Biochemist: An exposed valine sits on a helix of our target, the type IV pilus assembly protein PilZ from Terriglobales, with acidic residues nearby. A nanobody is modelled over it, and both chains are numbered sequentially.

The target, possibly one domain of the protein: MNMDDRRKFERIALPDSTKVFAHDKQGERLGRVRVIGRGGLLIETRQAFDPGSHHELVLVDDTEGIKRPVPAVARYITPQGIGFEFETLEPDAAVEIGVIIGKYYSATAGH

The starting nanobody: QVQLVESGGGSVQAGGSLRLSCAASGSISSFDIVGWYRQAPGKQRELVAAISSRGFTYYADFVKGRFTISRDNAKNTVYLQMNSLKPEDTAVYYCKAINYVGGDYSDGNSYWGQGTQVTVSS

Computed backbone of the complex, before any changes:
Amino acid sequence: MNMDDRRKFERIALPDSTKVFAHDKQGERLGRVRVIGRGGLLIETRQAFDPGSHHELVLVDDTEGIKRPVPAVARYITPQGIGFEFETLEPDAAVEIGVIIGKYYSATAGH
Amino acid sequence: QVQLVESGGGSVQAGGSLRLSCAASGSISSFDIVGWYRQAPGKQRELVAAISSRGFTYYADFVKGRFTISRDNAKNTVYLQMNSLKPEDTAVYYCKAINYVGGDYSDGNSYWGQGTQVTVSS
């Protein structure tokens, strides 16, 4: 975590064994989620996304039974993948994202 | 058929504590996620904390360290223990539950409680 930015607790890095994915609306897997927070996520993907483009991602966590459309904007490209910023989240999506964060925060806190 | 009833709200001085309860009618094991939201006058409803049926918890940054969410399956109840309360915690607190039905992950029922008032005076 960057000690100069207390807001960094909004995003967590997911372990390599994590089974949290982003799909498109058609059900095609875009890639594994590597970083997630309340404001966005980073998807490991080889697909191209133009910065500023709007998408309806489907966030999937099979172990929790989560399959939730989330509107997002592609923001940046990194060697690890594509960073997305969530648009306005519905309450169901917000609690589901919170549970995913809590799940992997708790798992990493015990190590 | 399914109803959520919040209780435990009230008035308290800053620094005080309250414990909110969310009791569900019907089977408590039918809820996959339960969350607490709050809404202050003139503000949008915001997520405070959440807990999954598997026990994973989440806290918004503004309440981390002061509030604890927990689940008691024997009492069919989810709790929010609120300590070190501040005037800015004044709001109506709502519980919300999600139940995933069948094998379709996103095809679930969600329910809101009616809310309980929390007032923190300075």
């Amino acid at each position: 975590m960057n000690m100069d930015d207390r807001r960094k607790f909004e995003r967590i890095a997911l372990p390599d064994s994590t089974k949290v994915f982003a799909h498109d609306k058609q059900g095609e897997r875009l890639g594994r989620v590597r970083v997630i927070g309340r404001g966005g996520l980073l998807i490991e993907t080889r697909q191209a996304f133009d910065p500023g483009s709007h998408h309806e991602l489907v966030l999937v966590d099979d172990t929790e039974g989560i399959k939730r459309p989330v509107p997002a904007v592609a923001r940046y490209i990194t060697p690890q993948g594509i960073g997305f910023e969530f648009e306005t989240l519905e309450p169901d999506a917000a609690v589901e994202i919170g549970v995913i964060i809590g799940k992997y925060y708790s798992a990493t806190a015990g190590h | 058929q399914v109803q959520l009833v919040e209780s435990g709200g009230g008035s308290v001085q800053a620094g005080g504590s309250l414990r909110l309860s969310c009791a569900a009618s019907g089977s408590i094991s039918s809820f996959d996620i339960v969350g607490w939201y709050r809404q202050a006058p003139g503000k949008q409803r915001e997520l405070v904390a959440a807990i999954s049926s598997r026990g994973f918890t989440y806290y918004a940054d503004f309440v981390k360290g002061r509030f604890t969410i927990s689940r008691d399956n024997a009492k069919n109840t989810v709790y929010l223990q609120m300590n070190s309360l501040k005037p800015e915690d004044t709001a109506v607190y709502y519980c919300k539950a999600i139940n995933y039905v069948g094998g379709d992950y996103s095809d679930g029922n969600s329910y809101w409680g009616q809310g309980t008032q929390v007032t923190v005076s300075s």

How does it sit?

Structural biologist: Every structure and binding change here is a computer prediction, with nothing measured at the bench. That valine, target V95, meets binder I33, Y37, L47 and I98. Binder K96 pairs with target D92, while CDR2 and CDR3 reach from the helix to the target's loop and strand around E64 to K67.

Biochemist: What happens with I33R/Y58L/Y100M, one mutation in each CDR?

Structural biologist: The modelled interface deteriorates sharply. Originally I33 rests on target V95, E96 and V99. Y58 hydrogen-bonds to target R38 and lies against R38, G98 and I101, while Y100 covers target G65 and I66 and hydrogen-bonds to E96. The variant has no reliable placement. A charge beside valines and the removal of both phenol rings could each hurt, but their effects can't be separated.

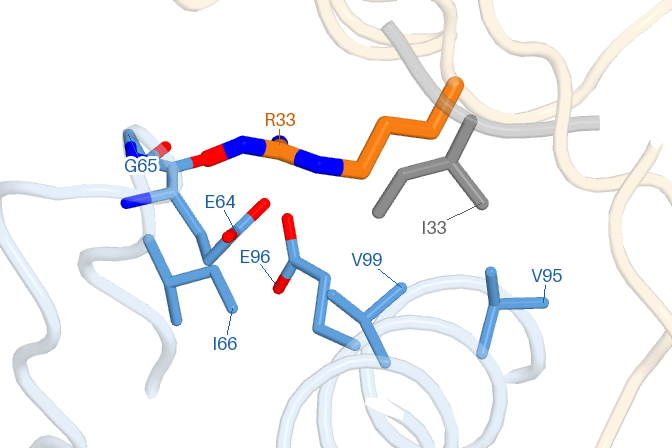
I33R near target V95, E96 and V99, with the old side chain gray, the new one orange and target residues blue. Dashes in these pictures mark polar contacts in a single prediction; the description keeps to bonds found in a majority of the models.

Biochemist: And F56N/Y100R/Y105K, in CDR2 and CDR3?

Structural biologist: It ranks about level, so we keep the starting design. F56 lay against target E64 and K103; N56 still touches K103 and hydrogen-bonds to E64. Binder S52 also bonds to E64, while binder R54 gives up its salt bridge there and leans on target T63.

R100 forms a salt bridge with target E96 and hydrogen-bonds to the backbone of G65 and K67, though it approaches the like-charged R68. K105 has no lasting contact, where Y105 touched target D62 and G65 to K67. Gains and losses may cancel.

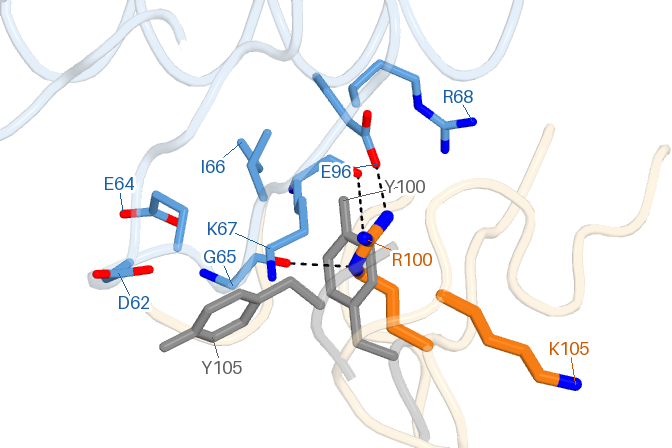
Y100R and Y105K, with target G65, K67, R68 and E96.

Biochemist: What about Y58W alone, in CDR2?

Structural biologist: That is a far poorer predicted binder, with no dependable pose. The tyrosine fits against target G98, whose lack of a side chain lets a ring approach the helix. The broader indole may not fit between target R38 and I101.

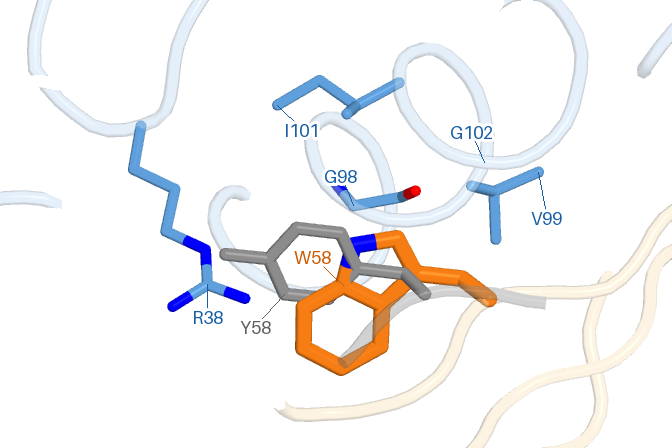
Y58W, with target R38, G98 and I101.

Biochemist: How does Y58K/N99L/G108S fare?

Structural biologist: It ranks much lower, and its position on the target is uncertain. Binder N99 and G108, in CDR3, had no persistent contacts to lose. Lysine at 58 would replace the ring with a positive charge beside target R38, a plausible cause, though the mutations aren't tested separately.

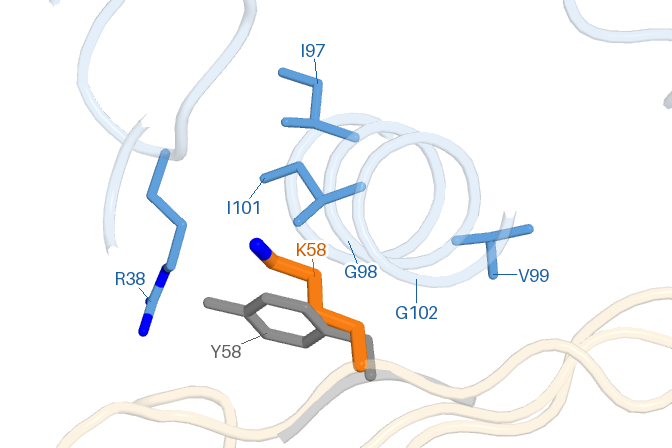
Y58K laid onto the earlier design's pose, with target R38, G98 and I101.

Biochemist: Next, Y100W in CDR3?

Structural biologist: It is predicted to diminish binding greatly, leaving no trustworthy pose. Tyrosine spans from target G65 and I66 to E96. Tryptophan can donate a hydrogen bond too, but from a different point on a bulkier ring, so it may be unable to serve both sides.

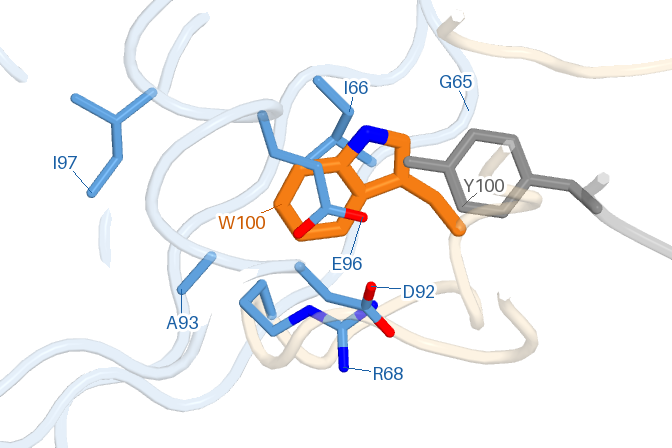
Y100W laid onto the earlier design's pose, with target G65, I66 and E96.

Biochemist: And Y105F, further along that loop?

Structural biologist: The variant ranks lower, though the drop is less severe. Y105 lies along target D62, G65, I66 and K67, and the phenylalanine version can't be placed with confidence. Only a hydroxyl goes, and it had no identified hydrogen bond, so the contacts don't explain this.

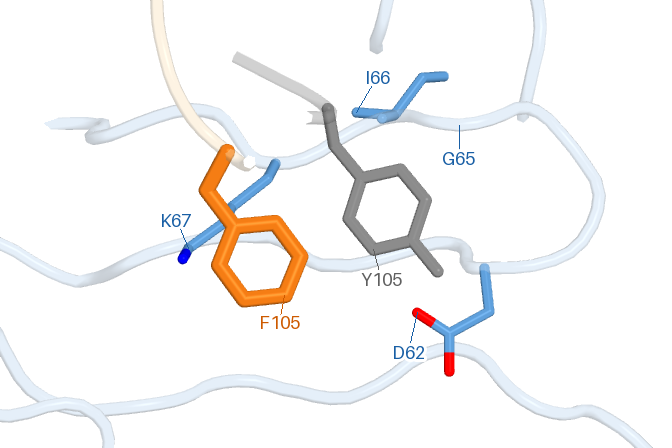
Y105F laid onto the earlier design's pose, with target D62, G65, I66 and K67.

Biochemist: What does I33G do in CDR1?

Structural biologist: Predicted binding falls steeply, and no clear pose emerges. The branched isoleucine covers target V95 and V99 and touches E96. Glycine would leave that largely nonpolar patch uncovered, and might also loosen the binder's backbone.

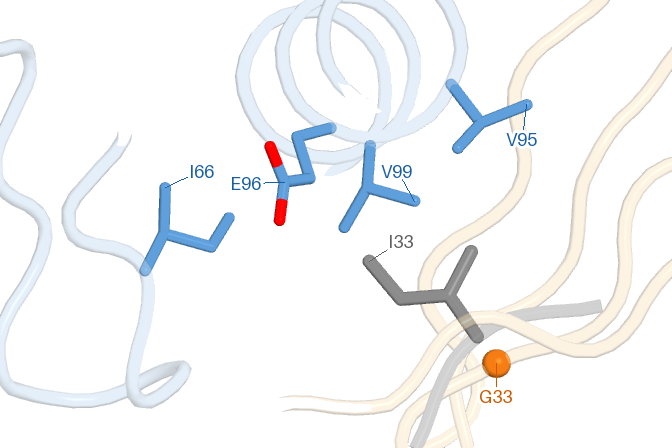
I33G laid onto the earlier design's pose, with target V95, E96 and V99.

Biochemist: How about R54Y in CDR2?

Structural biologist: The modelled interface deteriorates badly. R54 forms a salt bridge with target E64, which a neutral tyrosine can't reproduce, and the placement becomes unreliable. F56N/Y100R/Y105K tolerates losing that bridge, but it retains the arginine and has other hydrogen bonds to E64, which may compensate.

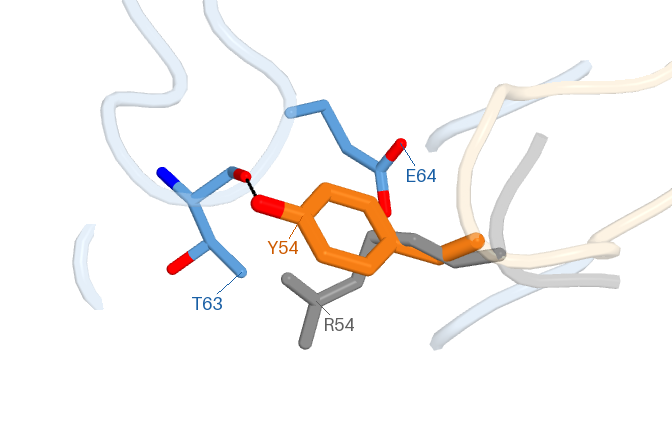
R54Y, with target T63 and E64.

Biochemist: Back at 58, what of Y58H?

Structural biologist: It ranks far below the working design, without a credible pose. Histidine is aromatic, but shorter and more polar than tyrosine. It probably covers target G98 and I101 less well and may fall short of R38.

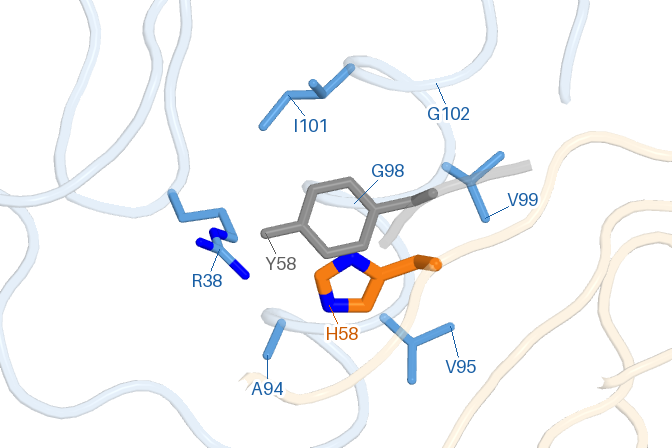
Y58H, with target R38, G98 and I101.

Biochemist: And Y100F?

Structural biologist: A much poorer predicted binder, for which no pose holds up. Phenylalanine retains the ring that meets target G65 and I66 but lacks the hydroxyl that bonds to E96. Since arginine also reaches E96 in the variant that ranks level, I infer that a well-placed donor matters here.

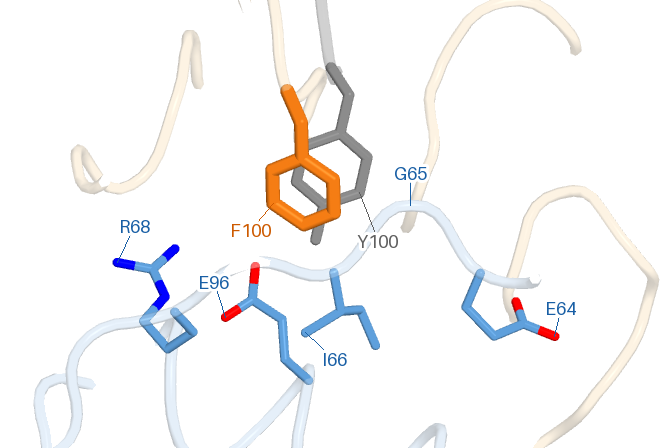
Y100F, with target G65, I66 and E96.

Biochemist: What about G108N in CDR3?

Structural biologist: It is predicted to boost binding, and it becomes the working design. Neither glycine nor asparagine keeps a regular contact with the target, and binder Y105 actually loses its contact with target G65. Asparagine might restrain the loop, but the contacts offer no explanation.

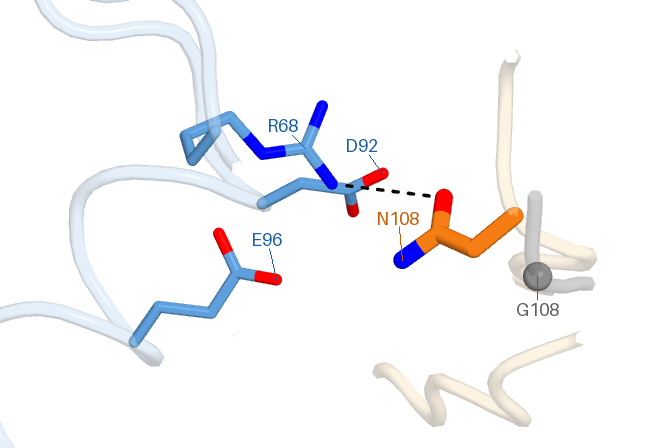
G108N, with target R68, D92 and E96.

Biochemist: With N108 in place, how does Y58W do?

Structural biologist: Again it ranks far lower and can't be positioned reliably. In this working design Y58 lies against target R38, G98 and I101 without the hydrogen bond to R38. That suggests the ring's fit matters apart from that bond.

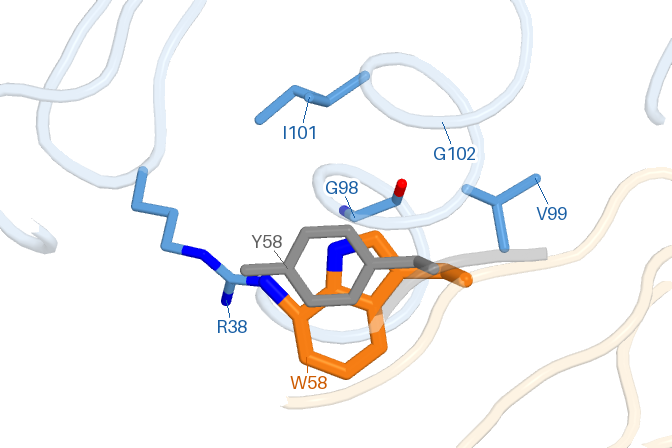
Y58W in the N108 design, with target R38, G98 and I101.

Biochemist: And G35W/Y100D/Y105Q, in CDR1 and CDR3?

Structural biologist: The modelled interface deteriorates heavily, and the pose is unresolved. G35 only grazes target V95, so tryptophan could crowd that space. Aspartate at 100 would set a negative charge near target E96, where tyrosine donates a hydrogen bond. Y105 by now just brushes target K67. No single mutation can take the blame.

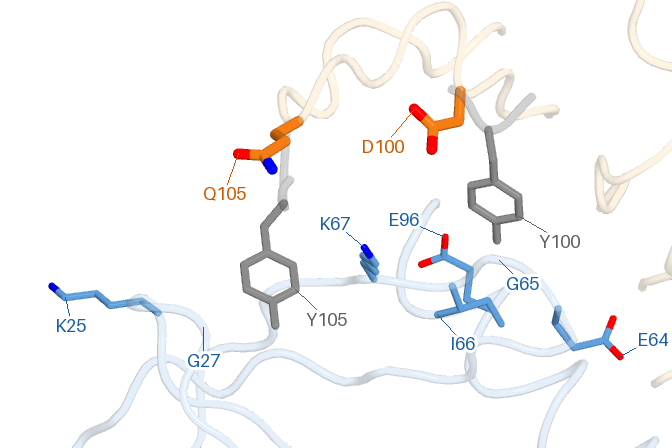
Y100D and Y105Q laid onto the earlier design's pose, with target G65, I66, K67 and E96.

Biochemist: What does R54A give?

Structural biologist: A large drop in predicted binding, with no convincing pose. Here R54 bridges to target E64 and hydrogen-bonds to the backbone of T63, though it lies near the positive K103. Alanine removes that repulsion along with both attractions, which seem to count for more.

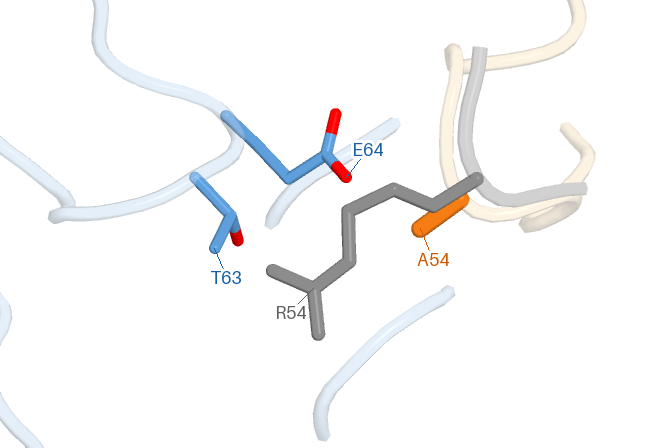
R54A, with target T63 and E64.

Biochemist: How about A50V in CDR2?

Structural biologist: The modelled interface improves, and V50 joins N108 in the working design. Alanine is only just within reach of target V95 and V99, whereas valine sits against V95, probably filling a small nonpolar gap. Binder L47 also gains contact with target A94, while binder R54 loses both its bond to target T63 and its close approach to K103.

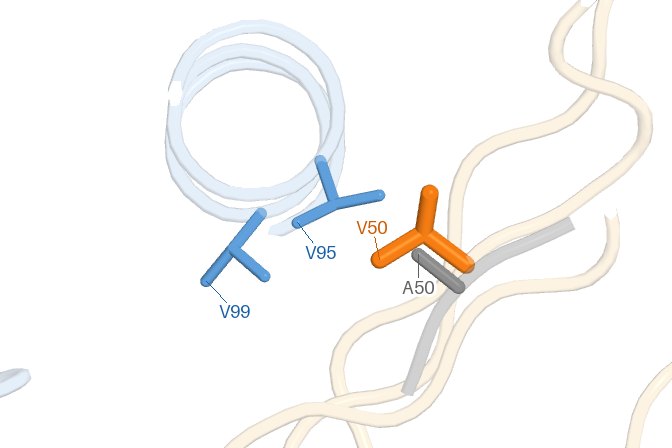
A50V, with target V95 and V99.

Biochemist: And F56W/G103S/Y105G, in CDR2 and CDR3?

Structural biologist: It is a better predicted binder, so all three mutations are carried forward. F56 lay against target E64 and K103. W56 retains K103, reaches V99 and hydrogen-bonds to E64, as suits a broad ring with an NH group. Binder position 103 has no stable contact before or after, and G105 gives up the tyrosine's contact with target K67. Tryptophan is a plausible source of the gain, but no variant isolates it.

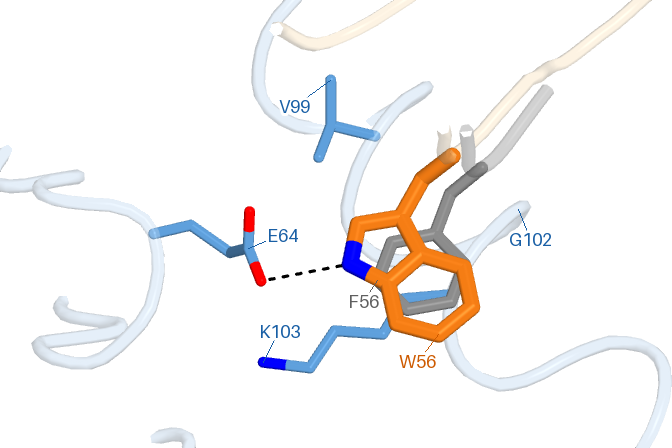
F56W, with target E64, V99 and K103.

Biochemist: What happens with V50A/Y58K/Y100F?

Structural biologist: It ranks much lower, with no pose to rely on. The mutations shorten the side chain on target V95, put lysine where a ring meets target R38, G98 and I101, and remove the donor to target E96. Each fits earlier results, although their shares here are unknown.

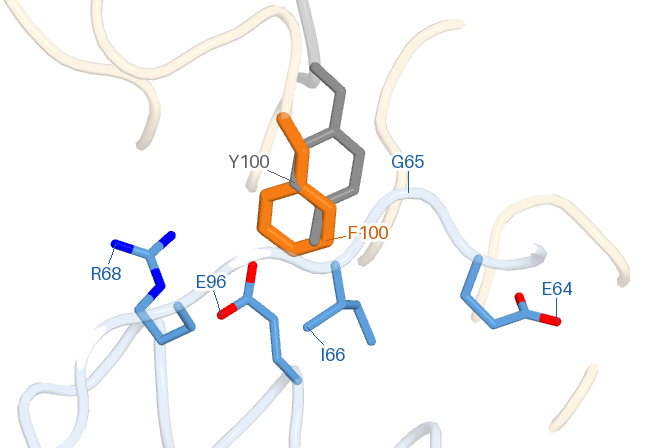
Y100F laid onto the earlier design's pose, with target G65, I66 and E96.

Biochemist: And R54A, now alongside W56?

Structural biologist: It is again predicted to diminish binding severely, and the placement is doubtful. The arginine's contact here is its salt bridge with target E64. Apparently the hydrogen bond available from W56 can't stand in for it.

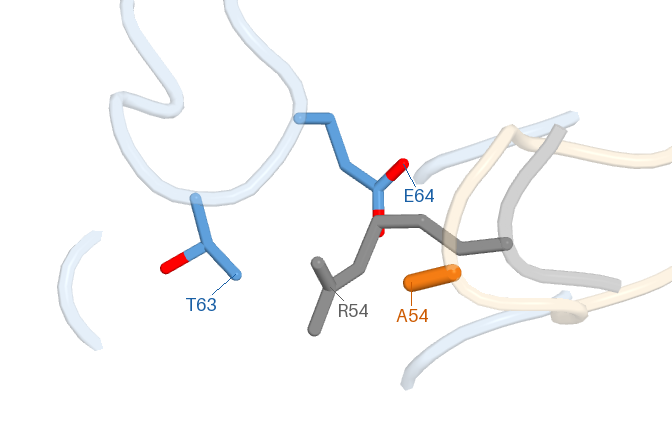
R54A in the W56 design, with target T63 and E64.

Biochemist: Which design comes out on top?

Structural biologist: The one carrying A50V/F56W/G103S/Y105G/G108N. It ranks far above the start, although confidence in its predicted interface is only moderate.

Its sequence: QVQLVESGGGSVQAGGSLRLSCAASGSISSFDIVGWYRQAPGKQRELVAVISSRGWTYYADFVKGRFTISRDNAKNTVYLQMNSLKPEDTAVYYCKAINYVGSDGSDNNSYWGQGTQVTVSS

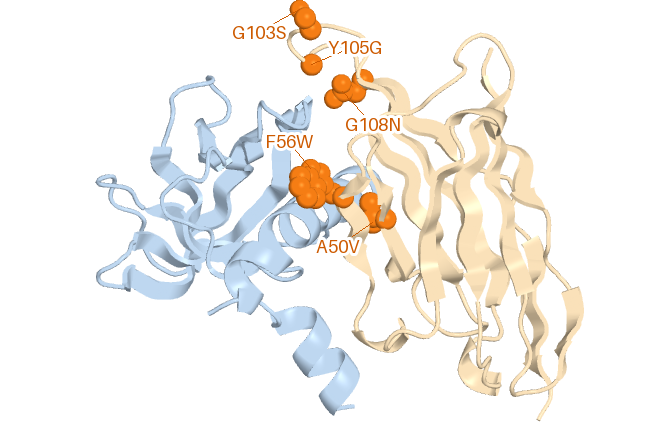
The whole final complex, with the target pale blue, the binder pale orange and side chains that differ from the start as orange spheres.

Biochemist: So what does this target want from a binder?

Structural biologist: The predictions favor nonpolar cover over target V95 and V99, with binder I33 and V50 on that patch and a ring such as W56 at its edge. They favor tyrosine at binder 58, against target R38, G98 and I101. The target's acids seem to want partners: binder R54 for E64, and a well-placed donor at binder 100 for E96, either tyrosine or possibly arginine.

Binder Y37, K96, I98, S110 and W112 surround target P91 and D92, but no variant tests them. Binder N108 is favored for unclear reasons, and a ring at 105 is dispensable in the best design.

The predictions argue against stripping the side chain from binder 33, replacing R54 with alanine or tyrosine, and treating aromatics as interchangeable at 58 or 100. Putting a charge beside a like charge on the target also looks risky, though that evidence comes only from combined mutations.